Sequence variants of a minibinder against a bacterial 5'-3' exoribonuclease

Target, a bacterial 5'-3' exoribonuclease or one domain of it: MTCDFRADLHCHTNCSDGSMSPEELIFHAKEVGLSGLSITDHDTINAYRAAIPAAQKAGIALGSGVEFSSVDEGVSVHILGYDFDLQNPSLQDFCKRHIERRKSRNKRILEKLATQGIFIDHEELESEMSEDHPVGRPHIALALVRKGVVSSVQEAFLRFIGDGKPCFDPGTPISTDETIDIIHEAGGKAFIAHPHLLRNSKLGEKLLEKPFDGIECFYSKCTPQQEQKWVNKARERGLLMSGGSDFHGAIKPGIPLGCSWVDQTTFEQIFQKHRCC

Starting binder, 93 residues: MNAFERLIWAYARLDEDPFNEEEYEEAADSAMEMVRRYLDKNDDDDDDDDDIKDILKRIFKLVRLMKKAEDDEEFKEYFLELLDLMFELEKMV

The predicted pose of the binder on its target:
Amino acid sequence: MTCDFRADLHCHTNCSDGSMSPEELIFHAKEVGLSGLSITDHDTINAYRAAIPAAQKAGIALGSGVEFSSVDEGVSVHILGYDFDLQNPSLQDFCKRHIERRKSRNKRILEKLATQGIFIDHEELESEMSEDHPVGRPHIALALVRKGVVSSVQEAFLRFIGDGKPCFDPGTPISTDETIDIIHEAGGKAFIAHPHLLRNSKLGEKLLEKPFDGIECFYSKCTPQQEQKWVNKARERGLLMSGGSDFHGAIKPGIPLGCSWVDQTTFEQIFQKHRCC
Amino acid sequence: MNAFERLIWAYARLDEDPFNEEEYEEAADSAMEMVRRYLDKNDDDDDDDDDIKDILKRIFKLVRLMKKAEDDEEFKEYFLELLDLMFELEKMV
């Protein structure tokens, strides 16, 4: 007796904000009976170096994936990229740009702290954190606590680095439009991630006017009605439909890998050119 | 990476991306699970001193407040306080 093909197209490793290594995630996918997978780490494709040989060993069909952060009209929009060329230089440079944007923002925050007489070595701060754990405001706050400038992380935000405080810097956003363009330049398909989480219905309709190739219709913790709404929108527009759990491992223990998935036909419709194995 | 470092990173991720009410509940559950795992790792058979009990009481109260938070700002403020309590707990253990 053969099990039906199931592929989870939305999951994270410790290359971004998940708890499992790429290898552990691949073998976990086998353990839970998945036939296919796409690893969609935030703003990075670093997992694929290790994930490809692991998927070959485990017999898991692996398709190229990524979840990019973007901003449209001041609102955060996540975009899933699928079936892109992992070796495409524009996509690789775009991933590096996400890293550099965060580093530049952090540098500006530290420069503003320096104008207040507070000196934190940018290189030291960044070297204590790996690529897997990008530096954010709470890390800077912890550095302030460790230097005795403030007594708590909360005080750091209240006095220096919170929204509207003297040392705050919001960084430079990366647009949804550019993100779609980069995915397409890499030969991939761009999908609206988990649209069920969007509060603003007008934003959802505006996103459907952009040149997305698909919508993540199937998502963990969604009712059949919530899923059907987006299935209908995708069907009306001739868009592809994806599905995934948004698995993070121990970080989100209530969301098991494979709890949302796509069948073989859908997997093959999405991953036509750049299936990794 | 220990549980406190994971909570710091979880906050940094949430701080980069705004989220909706469903994500508030998931973030609170994730924070509580990380705290619970920290406590399981550091259960050395005997440490029930009054300062640790106080911190645990405050952690449970904060997690309840985080689950009831009405907007991102209120949630993030409680999360920052949780990070501070976890930092203090780390020093004691």
């Amino acid at each position: 007796m053969t099990c039906d093909f199931r592929a989870d197209l939305h999951c994270h490793t410790n290359c971004s904000d998940g708890s499992m290594s790429p290898e552990e995630l691949i073998f976990h996918a086998k353990e839970v009976g998945l036939s296919g997978l796409s690893i969609t780490d935030h703003d990075t494709i670093n997992a694929y170096r290790a994930a490809i040989p692991a998927a070959q060993k485990a017999g898991i069909a692996l398709g190229s994936g990524v979840e990019f952060s973007s901003v449209d009209e001041g609102v955060s929009v996540h975009i899933l990229g699928y079936d892109f060329d992992l070796q495409n230089p524009s996509l690789q440079d775009f991933c590096k740009r996400h890293i550099e944007r965060r580093k530049s923002r952090n540098k500006r925050i530290l420069e503003k702290l320096a104008t207040q007489g507070i000196f934190i070595d940018h290189e030291e701060l960044e070297s204590e954190m790996s690529e897997d754990h990008p530096v954010g405001r709470p890390h800077i706050a912890l550095a302030l606590v460790r230097k005795g400038v403030v007594s708590s992380v909360q005080e750091a935000f209240l006095r220096f680095i919170g929204d509207g405080k003297p040392c705050f810097d919001p960084g430079t956003p990366i647009s949804t439009d550019e993100t779609i363009d980069i995915i397409h330049e890499a030969g991939g398909k761009a999908f609206i991630a988990h649209p069920h989480l969007l509060r603003n219905s007008k934003l959802g309709e505006k996103l459907l006017e952009k040149p997305f190739d698909g919508i993540e219709c199937f998502y963990s913790k969604c009712t059949p009605q919530q899923e059907q709404k987006w299935v209908n929108k995708a069907r009306e527009r001739g868009l592809l439909m994806s599905g995934g759990s948004d698995f993070h491992g121990a970080i989100k223990p209530g969301i098991p890998l494979g709890c949302s998935w796509v069948d073989q036909t859908t997997f093959e419709q999405i991953f036509q050119k750049h299936r990794c194995c | 990476m220990n549980a406190f470092e994971r909570l710091i990173w979880a906050y940094a991720r949430l701080d980069e991306d705004p989220f909706n009410e469903e994500e508030y509940e998931e973030a609170a559950d994730s924070a509580m699970e990380m705290v619970r795992r920290y406590l399981d790792k550091n259960d050395d058979d005997d440490d029930d001193d009054d300062d640790i009990k106080d911190i645990l009481k405050r952690i449970f109260k904060l997690v309840r407040l985080m689950k009831k938070a009405e907007d991102d700002e209120e949630f993030k403020e409680y999360f920052l306080e949780l990070l501070d309590l976890m930092f203090e707990l780390e020093k004691m253990v």

The target site combines nonpolar patches, around P138, L142 and F157 and at I251, with charged residues including D17, R105 and R137. Binder helix 1 supplies much of the starting interface, joined by the following loop and helices 2 and 4. All structures and mutation effects come from computational prediction, not measurement. Each variant is built on and compared with the best design so far, called the reference.

Versus the starting reference, E23W is predicted to bind worse. In helix 2, E23 only grazes target L197, whereas the tryptophan lies against target K252. Contacts form elsewhere, including a hydrogen bond from binder D17 to target S69, but binder N20 leaves target L197. These mixed changes do not clearly explain the decline, and E23 stays.

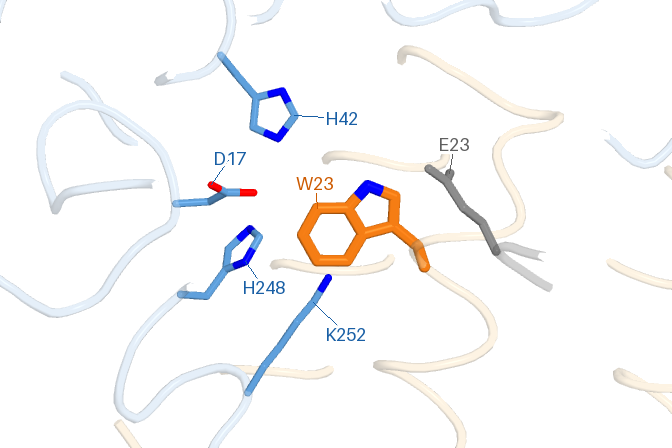
E23W near target D17, H42, H248 and K252, with the old binder laid onto the new pose (old side chain gray, new orange, target residues blue). Dashes in these pictures mark polar contacts in a single prediction; the text follows the consensus of the predictions, so the two can differ.

With Y11K+E16D+D84E, the binder is predicted to rank far below the reference. Originally, Y11 rests on target P138, E16 forms a salt bridge with target R105, and D84 in helix 4 hydrogen-bonds to the backbone of target V153 and Q154. The variant cannot be placed reliably. Trading a ring for a charge and altering the reach of two carboxylates could each contribute, and all three mutations are dropped.

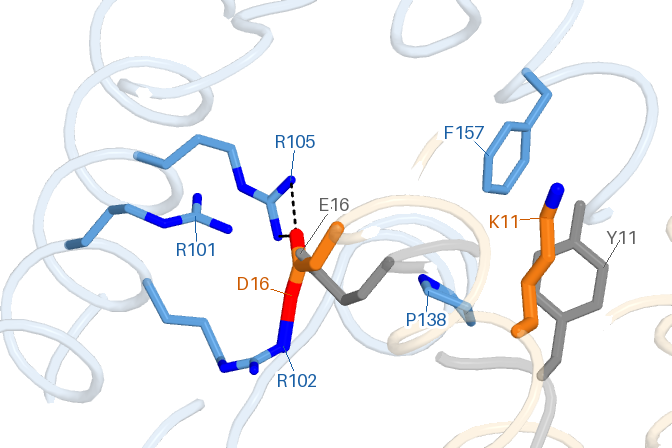
E16D and Y11K with target R101, R102, R105, P138 and F157.

M1Q+P18M leaves a weaker predicted binder and is discarded. The terminal M1 scarcely reaches target H133, and glutamine finds no stable partner. In the loop after helix 1, P18 touches target S76, while M18 meets target H42 in a shifted pose. Binder R13, D17 and N20 lose their packing against target H42, H78 and L197, respectively. Proline's rigidity may help shape this loop, although its effect is not isolated.

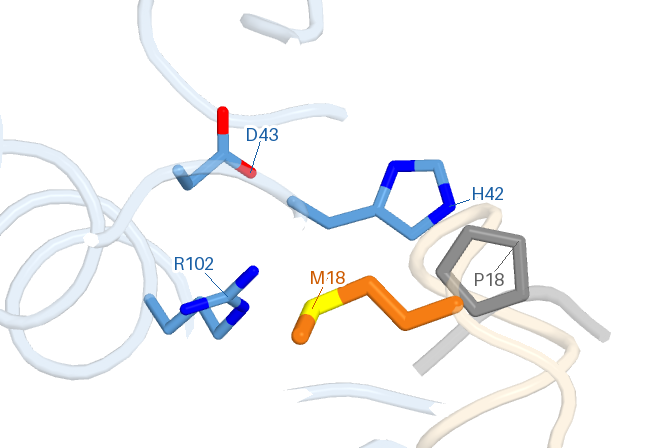
P18M near target H42, D43 and R102, with the old binder laid onto the new pose.

The helix 4 change D84S+F87H makes the modelled hold on the target neither appreciably tighter nor looser. Serine keeps aspartate's hydrogen bonds to the backbone of target V153 and Q154, and histidine covers target L142 and V145 as phenylalanine does. A short polar group and a flat ring appear to be adequate substitutes together, but the reference is unchanged.

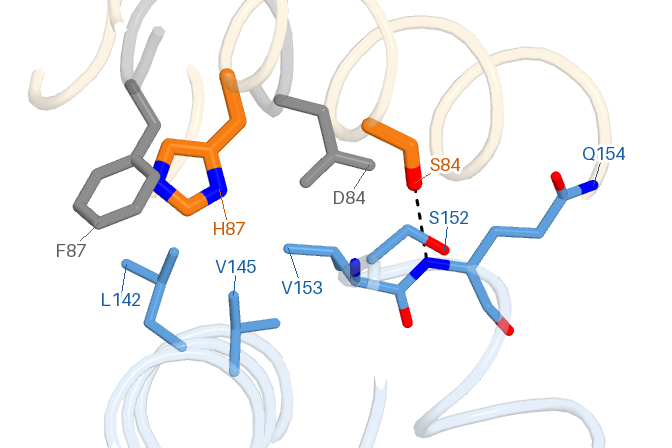
D84S and F87H with target L142, V145, S152, V153 and Q154.

For R6M+E81Q, predicted binding goes up. R6 in helix 1 only brushes target S19 and I251, whereas methionine settles against I251, a suitable partner for a flexible nonpolar chain. In helix 4, neutral Q81 turns a marginal contact with target Q154 into packing. Either mutation could account for the gain, and both enter the new reference.

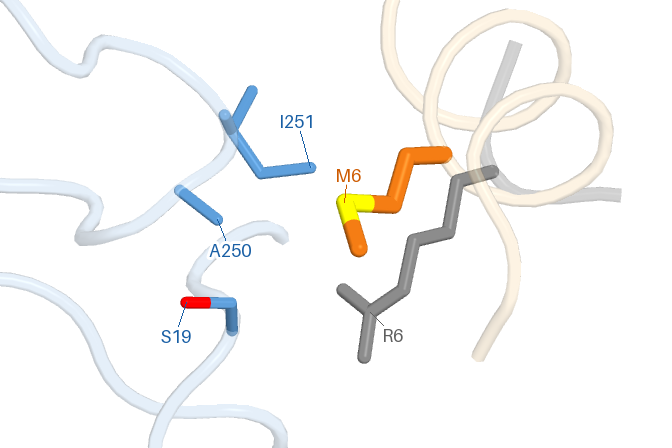
R6M with target S19, A250 and I251.

D15G+E22L is expected to impair binding severely. In the reference, D15 in helix 1 pairs with target R137, and E22 in helix 2 sits at the edge of target L197. No dependable bound arrangement emerges for the variant, which is set aside. Glycine removes the carboxylate and may loosen the helix, but a cost from leucine cannot be excluded.

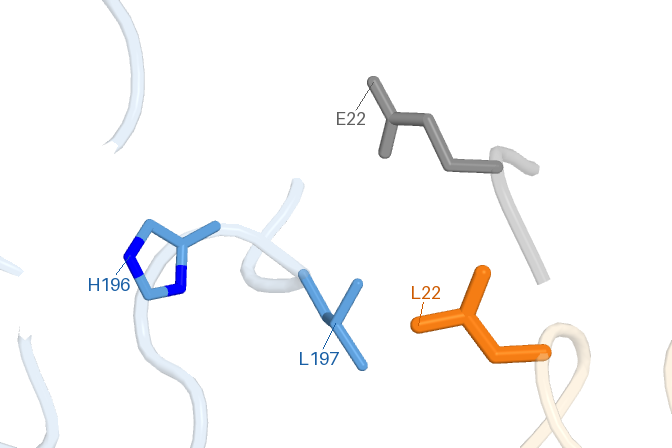
E22L near target H196 and L197, with the variant laid onto the earlier design's pose.

Compared with the reference, A12L is predicted to bind far worse. This helix 1 alanine fits against target P138, whereas leucine contacts target P134 instead. Both side chains are nonpolar, so size is the likely problem: the helix seems to approach too closely here to accommodate leucine. Alanine is retained.

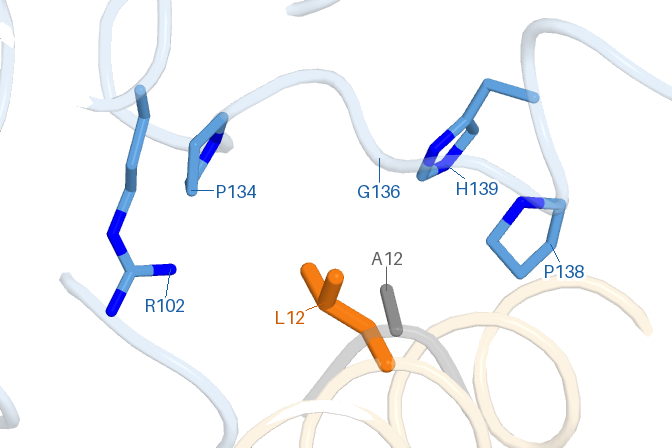
A12L with target R102, P134, G136, P138 and H139.

With A10I, the design ranks above the reference in predicted binding and replaces it. A10 in helix 1 has no consistent target contact, but isoleucine reaches target I251, alongside binder M6. Fuller burial of this hydrophobic side chain is a plausible reason for the gain. Elsewhere, binder E22 gains packing against target L197, while binder D17 and E26 lose theirs against target H78 and I255.

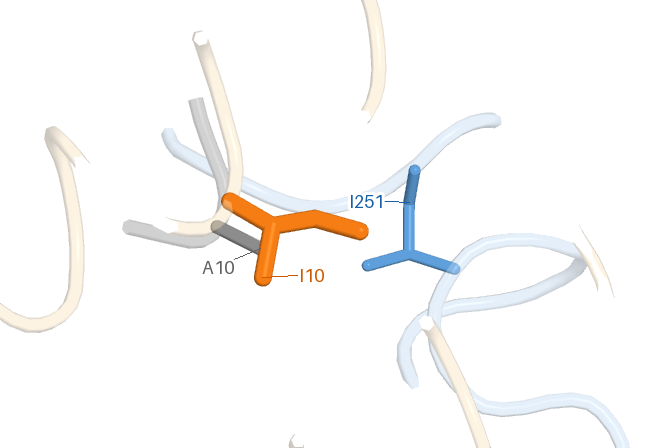
A10I with target I251.

F4D+A12I+F19I yields a much weaker predicted binder and is not kept. In the reference, F4 and A12 lie against target L142 and P138, while loop residue F19 has no lasting target contact. The variant's placement is too uncertain to assign contacts. A charge facing leucine and added bulk at position 12 are both plausible penalties, the latter consistent with A12L.

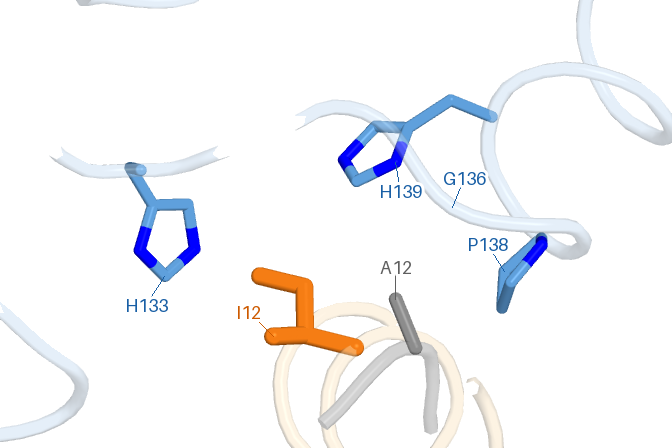
A12I with target H133, G136, P138 and H139.

Changing the binder loop by D17F leaves the computed hold about the same. Aspartate's hydrogen bonds to target S69 and H78 give way to ring packing against target S69, V71 and R101. Binder E16 loses its salt bridge to target R105, and binder P18 leaves target S76. The new packing may offset these losses, and the reference keeps aspartate.

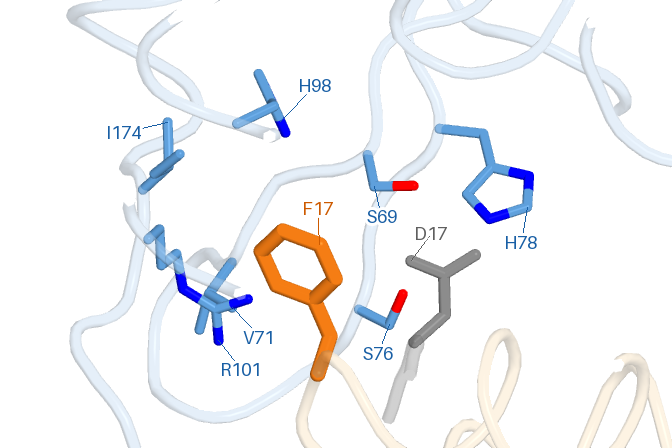
Binder D17F with target S69, V71, S76, H78, H98, R101 and I174.

For R13K+E21D+D84E, predicted binding falls sharply. R13 in helix 1 forms a salt bridge with target D17 and a hydrogen bond with target H42, whereas lysine only leans on H42. Shortening E21 in helix 2 loses a salt bridge to target R199. E84 hydrogen-bonds to target S152 instead of the V153 and Q154 backbone, and binder E16 parts from target R105. Every charge is conserved, so side-chain length and geometry probably matter. The reference stands.

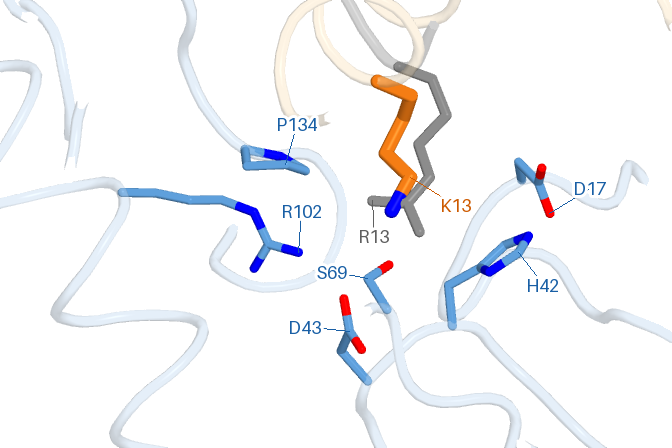
R13K with target D17, H42, D43, S69, R102 and P134.

Y11W+P18V+E77Q is expected to impair binding greatly and is not adopted. Tryptophan keeps tyrosine's partners, target P138 and F157. Valine touches target V71 and V75 as well as S76, and Q77 in helix 4 turns a glancing contact with target Q154 into a hydrogen bond. Target R105 switches from binder E16 to D15, and binder D17 loses its hydrogen bond to target S69. The contacts do not readily explain so large a decline.

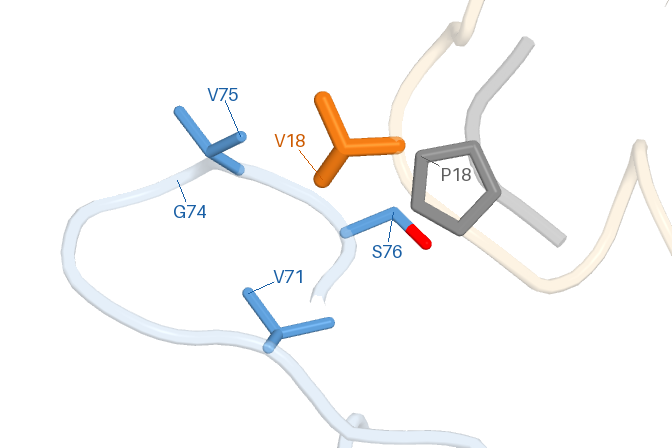
P18V with target V71, G74, V75 and S76.

Versus the reference, W9L+L14M+E26D is predicted to bind better, and all three mutations are carried forward. In helix 1, L9 keeps tryptophan's contacts with target D17 and H133 and adds P134 and I251, while position 14 has no steady target partner in either form. In helix 2, the salt bridge at position 26 moves from target K252 to K221. Binder M6 also gains target A250. The smaller leucine may fit this surface more snugly, but the contributions cannot be separated.

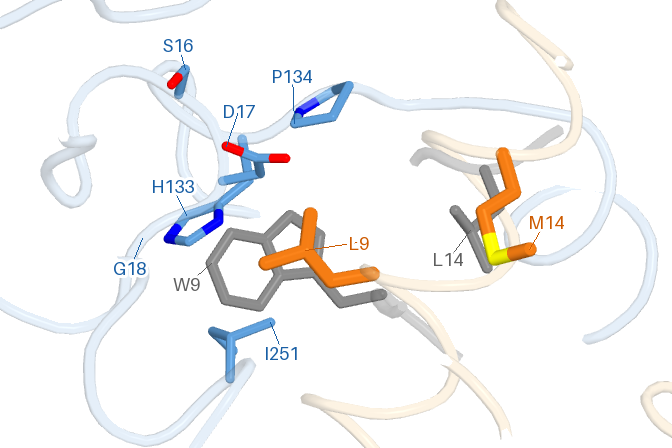
W9L and L14M with target S16, D17, G18, H133, P134 and I251.

With A12L+R13S, the binder is predicted to rank far below the reference, which is retained. L12 still meets target P138, but the pose shifts. Serine lacks arginine's links to target D17 and H42 and hydrogen-bonds to target K252 instead. Binder L9, E16 and M34 lose contacts with target D17, R105 and I251, respectively. Because A12L alone is already costly, the share due to R13S is unknown.

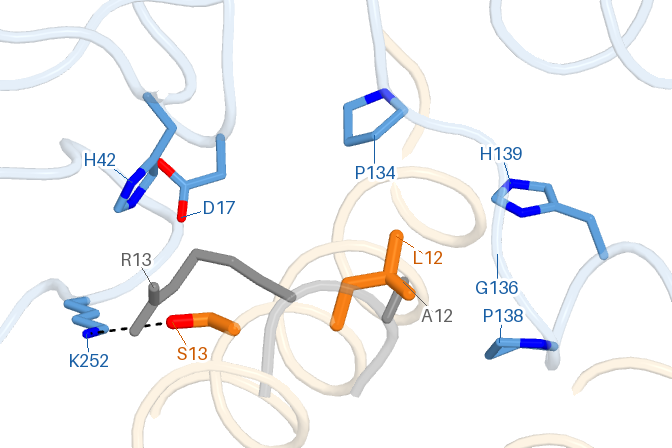
R13S and A12L with target D17, H42, P134, G136, P138, H139 and K252.

The best design overall carries R6M+W9L+A10I+L14M+E26D+E81Q. Its interface is confidently modelled, and its predicted binding is far better than that of the starting binder.

Final binder: MNAFEMLILIYARMDEDPFNEEEYEDAADSAMEMVRRYLDKNDDDDDDDDDIKDILKRIFKLVRLMKKAEDDEEFKEYFLQLLDLMFELEKMV

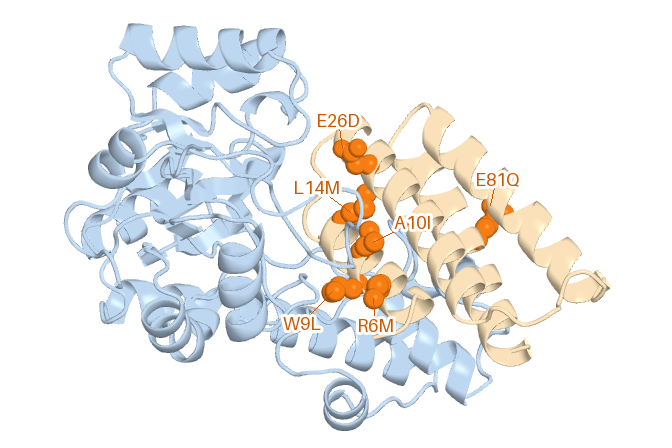
The final complex, with the target pale blue, the binder pale orange and side chains that differ from the start as orange spheres.

The predictions favor a close-fitting helix 1 with aliphatic side chains gathered around target I251: binder M6, L9 and I10, supported by M34 from helix 2. Only the benefit of I10 is shown in isolation. Binder F4, I8 and Y11 provide nonpolar or aromatic cover for target L142, P138 and F157, and position 12 is best kept as small as alanine.

The favored polar contacts pair binder R13 with target D17 and H42, and the acidic binder residues D15, E16 and D26 with target R137, R102/R105 and K221, respectively. On helix 4, a short hydrogen-bonding residue at 84 suits the backbone of target V153 and Q154, Q81 lies against target Q154, and a ring at 87 covers target L142. The clearest thing to avoid is bulk at binder position 12. Combined variants also argue, less directly, against charges at 4 or 11, replacing R13, D15 or P18, and assuming that aspartate and glutamate are interchangeable.